The target was 2,3,4,5-tetrahydropyridine-2,6-dicarboxylate N-acetyltransferase from Bacillota.

Target sequence: MPYEYDGIKPKIDETVFIAPGAIVVGRVEIGPNSSIWYNSVVRADVDTITIGSRTNIQDGSILHEHTGFPLVIGDRVTVGHRALLHGCTIEDDAYIGMGVIVLNGAHVGAGAVVGAGSLVLQGQRIPAGMLAMGLPAKVVRELKEGEYERFRGAVGRYQNLAEIHNRLLE

Starting minibinder: LLDPNDPEEQAFARSVLELIASSNSSEEDLEDNAMIIALAFYADEDEIEAQTEEYMNYVRALRQ

All structures and binding changes here were computed, and none was checked by measurement.

## Trial 1

According to the model, replacing A with E at position 40 likely weakened binding greatly. A40, in the binder's second helix, had rested against target M133, and the variant could not be placed reliably. A long, charged side chain presumably suited this nonpolar spot poorly. The starting design remained the running best.

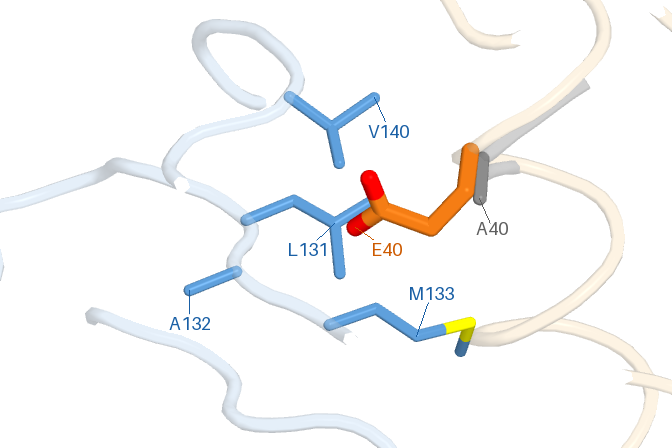
A (gray) to E (orange) at position 40, overlaid on the earlier pose, with target L131, M133 and V140 in blue. Each close-up shows one of several predicted models, with close polar atoms joined by dashes; the text counts only contacts that most of the models share.

## Trial 2

D to A at position 32 gave a worse predicted binder and was dropped. D32 had touched target F151 and formed a salt bridge with R157, whereas alanine only grazed Y95 and F151. Losing the charge pair probably explained the cost.

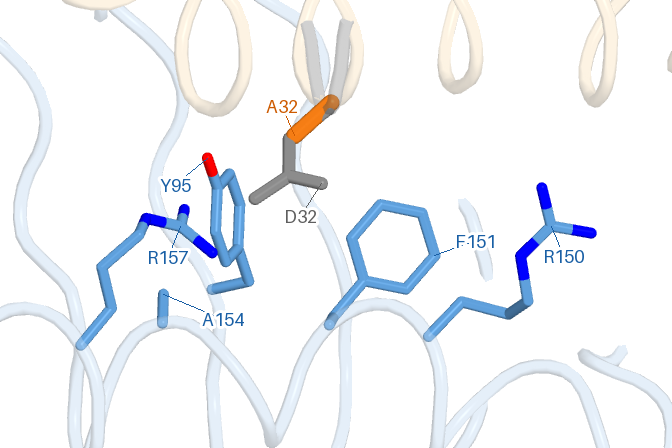
D to A at position 32, with target Y95, F151 and R157.

## Trial 3

I to A at position 36 moved predicted binding upward and became the running best. Isoleucine had contacted target Y95, V113, M133 and F151, and alanine kept only F151. However, binder D32, N33 and M35 all gained contacts, so the smaller residue may have let the second helix settle more comfortably.

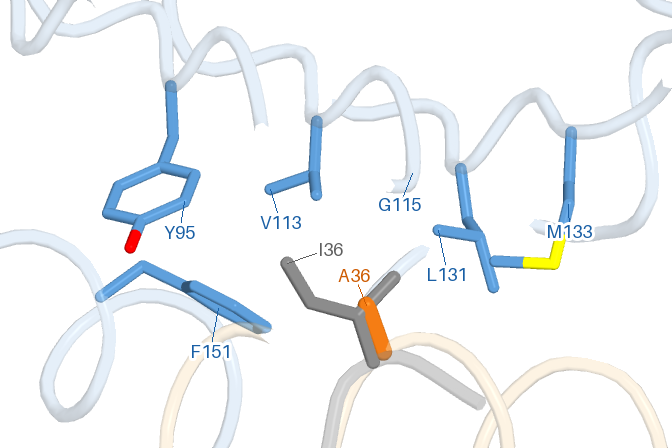
I to A at position 36, with target Y95, V113, M133 and F151.

## Trial 4

S to A at position 25 and M to W at position 35 left a much stronger predicted binder, and both were kept. In the loop between the helices, A25 lost serine's hydrogen bond to target H81 but lay against both H81 and M98. W35 retained methionine's contacts with target R150 and F151 and added E147. Either replacement could have driven the gain.

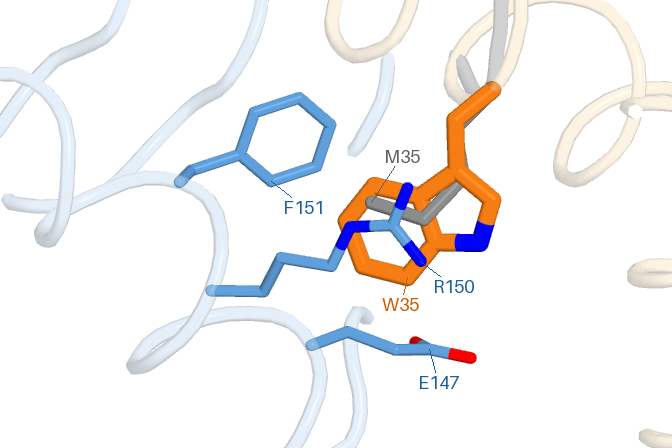
M to W at position 35, with target E147, R150 and F151.

## Trial 5

The model indicated that D to H at position 32 likely diminished binding sharply. In the running best, D32 formed salt bridges with target R150 and R157. Histidine instead touched Y95, F151 and A154 and hydrogen-bonded to the R150 backbone. Those contacts apparently could not substitute for a negative charge, and D32 stayed.

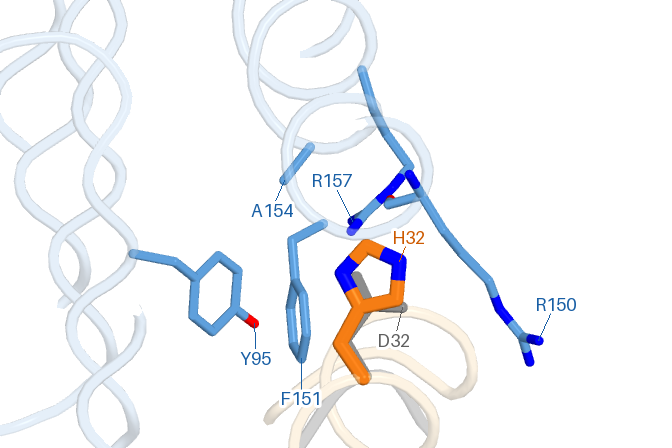
D to H at position 32, with target Y95, R150, F151 and R157.

## Trial 6

W to E at position 35 was computed to be a worse binder and was set aside. Glutamate gained a salt bridge with target R150 but lost tryptophan's contacts with E147 and F151. Covering that surface seemed to matter more here than pairing charges.

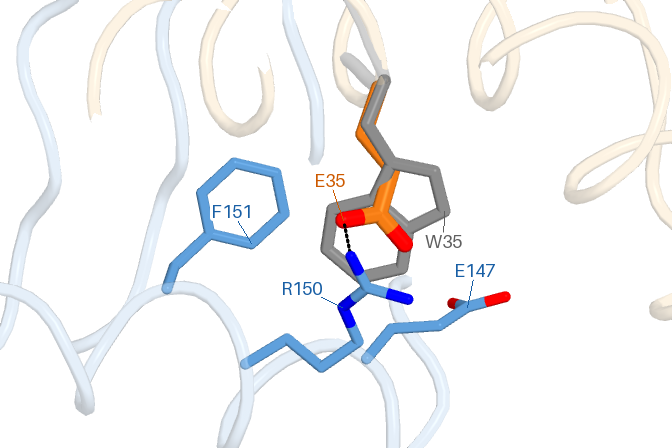
W to E at position 35, with target E147, R150 and F151.

## Trial 7

With V to A at position 16 and S to T at position 23, predicted binding rose, giving a new running best. A16, in the first helix, still touched target A116. In the loop, serine had only brushed target R82 and M98, while threonine, with its extra methyl group, sat against H81 and M98. Binder L1 also gained a backbone hydrogen bond to target V140. The two replacements' contributions could not be separated.

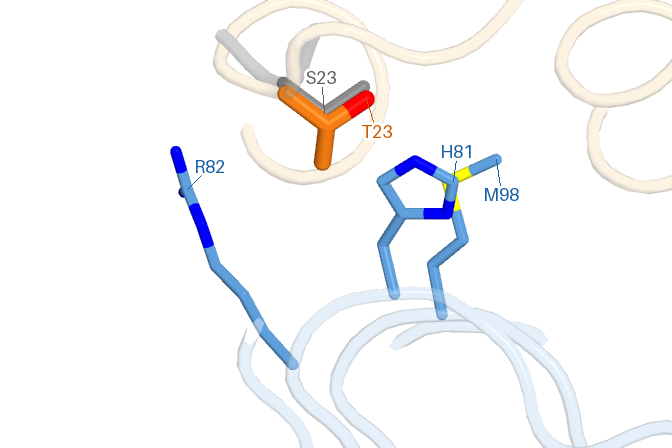
S to T at position 23, with target H81, R82 and M98.

## Trial 8

E to I at position 9 and W to Y at position 35 left an about equally good predicted binder, and neither was adopted. Position 9 lost its salt bridge to target K138, while tyrosine covered E147, R150 and F151 as tryptophan had. Unless the effects cancelled, the bridge was dispensable and a smaller ring sufficed.

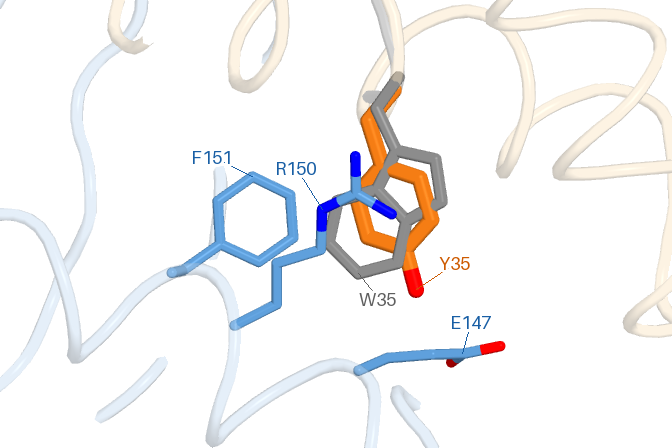
W to Y at position 35, with target E147, R150 and F151.

## Trial 9

By the model's account, N to S at position 24 with N to K at position 33 likely reduced binding severely. No dependable pose emerged, and both were discarded. N24 had scarcely reached target H81, but N33 had hydrogen-bonded to target Y95 and the M98 backbone. That made the long, positive lysine the likelier cause, though it was not tested alone.

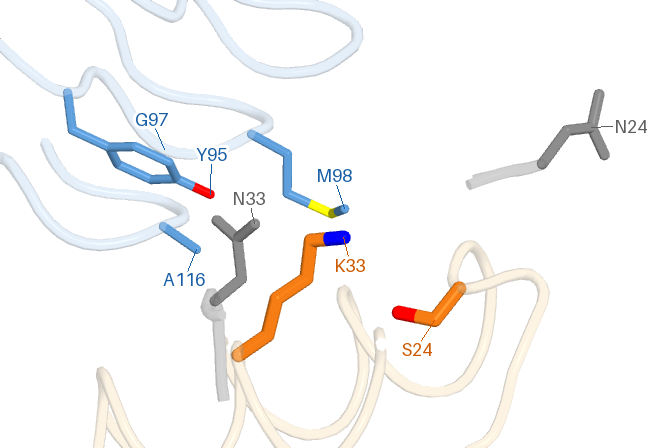
N to K at position 33 and N to S at position 24, with target Y95, G97 and M98.

## Trial 10

N to E at position 33 with W to M at position 35 was predicted to be roughly neutral, so the running best stood. Glutamate preserved the hydrogen bonds to target Y95 and the M98 backbone, suggesting that a side-chain oxygen able to accept such bonds mattered. Methionine still covered target R150 and F151.

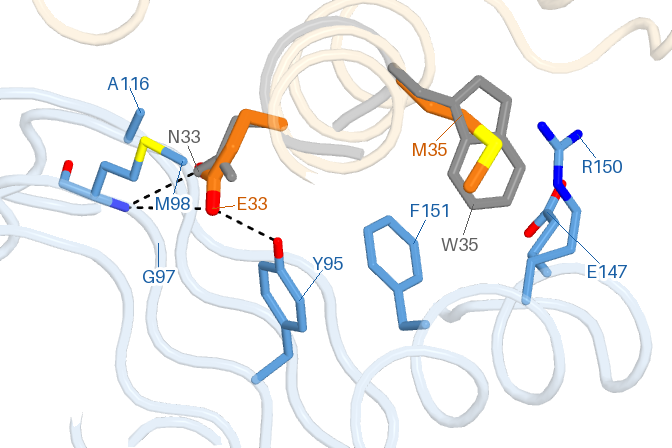
N to E at position 33 and W to M at position 35, with target Y95, M98, R150 and F151.

## Trial 11

S to E at position 22 and T to Y at position 23 sent predicted binding downward and were dropped. S22 had hydrogen-bonded to target R82, whereas glutamate found no lasting partner despite its complementary charge. Y23 kept target H81 but exchanged M98 for R82. Either loss could have been responsible.

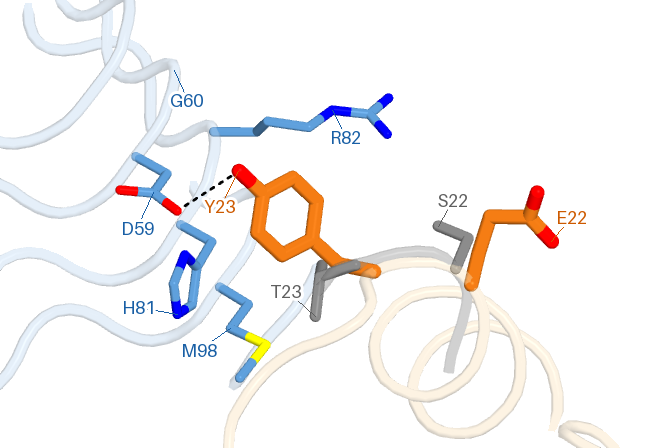
T to Y at position 23 and S to E at position 22, with target H81, R82 and M98.

## Trial 12

S to W at position 22 and A to I at position 40 left a far weaker predicted binder, and neither was kept. W22 lost the hydrogen bonds to target R82. I40 reached target L131 and V140 as well as M133, while binder L1 lost its bond to V140. Extra bulk may have shifted the binder, though the loss at position 22 could also have contributed.

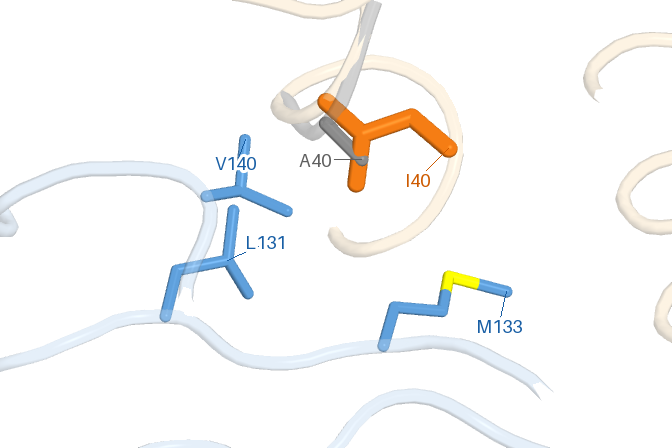
A to I at position 40, with target L131, M133 and V140.

## Trial 13

In the model, D to Y at position 29 likely cost a great deal of binding, so D29 stayed. Aspartate had made a salt bridge with target R157 and a hydrogen bond with Y158. Tyrosine lost both, instead bonding to Q58 and touching T78, Y95, M98 and Y158. Broader contact seemed a poor trade for those polar interactions.

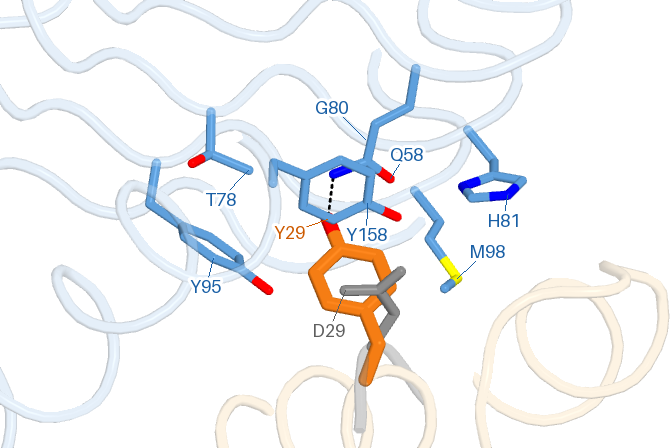
D to Y at position 29, with target Q58, T78, Y95, M98 and Y158.

## Trial 14

L to G at position 1 with W to M at position 35 was computed as about neutral and was not carried forward. Glycine lost leucine's contact with target R141 but kept the backbone bond to V140, which needs no side chain. M35 again covered target R150 and F151, hinting that tryptophan alone did not explain the gain in trial 4.

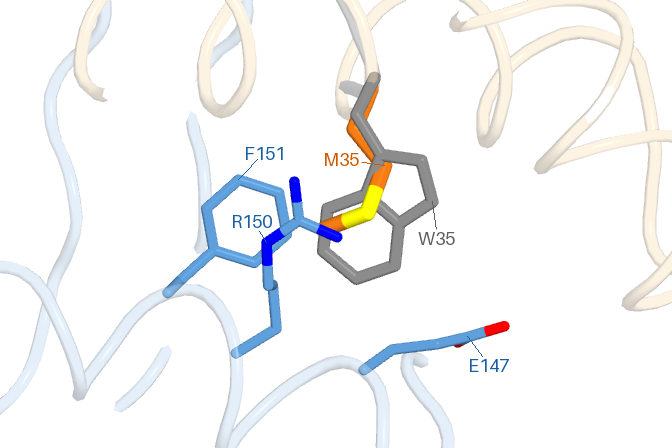
W to M at position 35, with target E147, R150 and F151.

## Trial 15

With L to E at position 1 and D to Y at position 29, predicted binding fell steeply, and the running best held. E1 kept the backbone bond to target V140. Y29 lay against target R157, Y158 and L161 without aspartate's salt bridge or hydrogen bond. Given trial 13, tyrosine was probably enough to explain the fall.

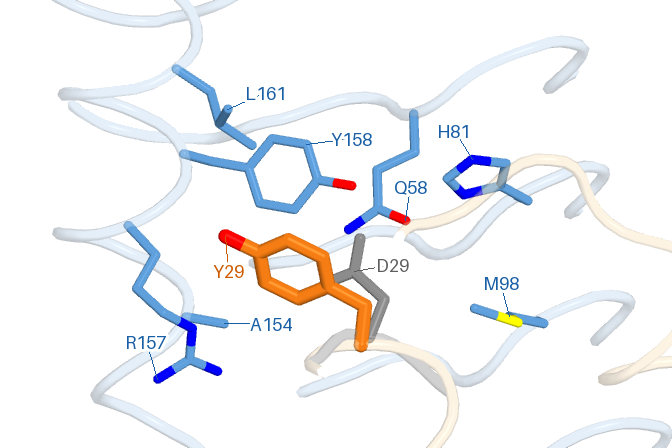
D to Y at position 29, with target R157, Y158 and L161.

## Trial 16

I to Y at position 20 and A to V at position 40 left a much weaker predicted binder and were rejected. Y20 kept target M98 and added A116. V40, like isoleucine before it, added target L131 and V140, while binder L1 lost its hold on V140 and R141. The pattern suggested crowding at position 40 without isolating it.

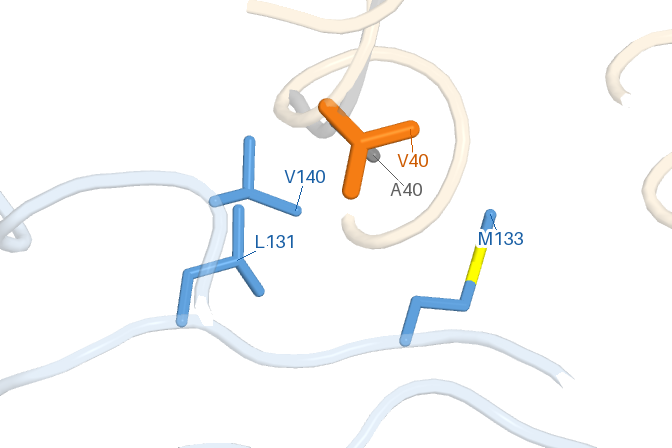
A to V at position 40, with target L131, M133 and V140.

## What the target wants

The best design overall came from trial 7 and was predicted to bind far better than the start. It carried V to A at position 16, S to T at position 23, S to A at position 25, M to W at position 35 and I to A at position 36.

Best design: LLDPNDPEEQAFARSALELIASTNASEEDLEDNAWAIALAFYADEDEIEAQTEEYMNYVRALRQ

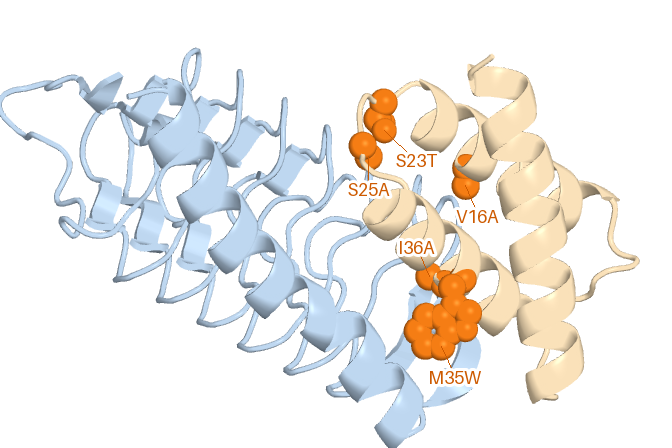
The final complex, with the target in pale blue, the binder in pale orange and side chains that differ from the start as orange spheres.

The predictions favored a second helix anchored by polar residues: aspartates at binder positions 29 and 32, facing target R157 and R150, and a hydrogen-bond acceptor, N or apparently E, at 33 for target Y95 and the M98 backbone. Position 35 suited W, Y or M covering target R150 and F151. Small alanines did best at 36 and 40.

Elsewhere, the favored design placed S22 beside target R82, and compact T23 and A25 against H81 and M98, although these positions were only varied in pairs. Binder F12 and L39 made broad contacts but were never tested.

The predictions argued against removing either aspartate or placing glutamate at 35 or 40. Less directly, they disfavored lysine at 33 and larger side chains at 22, 23 or 40. Touching more of this target did not reliably improve modelled binding, and matching its charges while leaving room for a close fit appeared to count for more.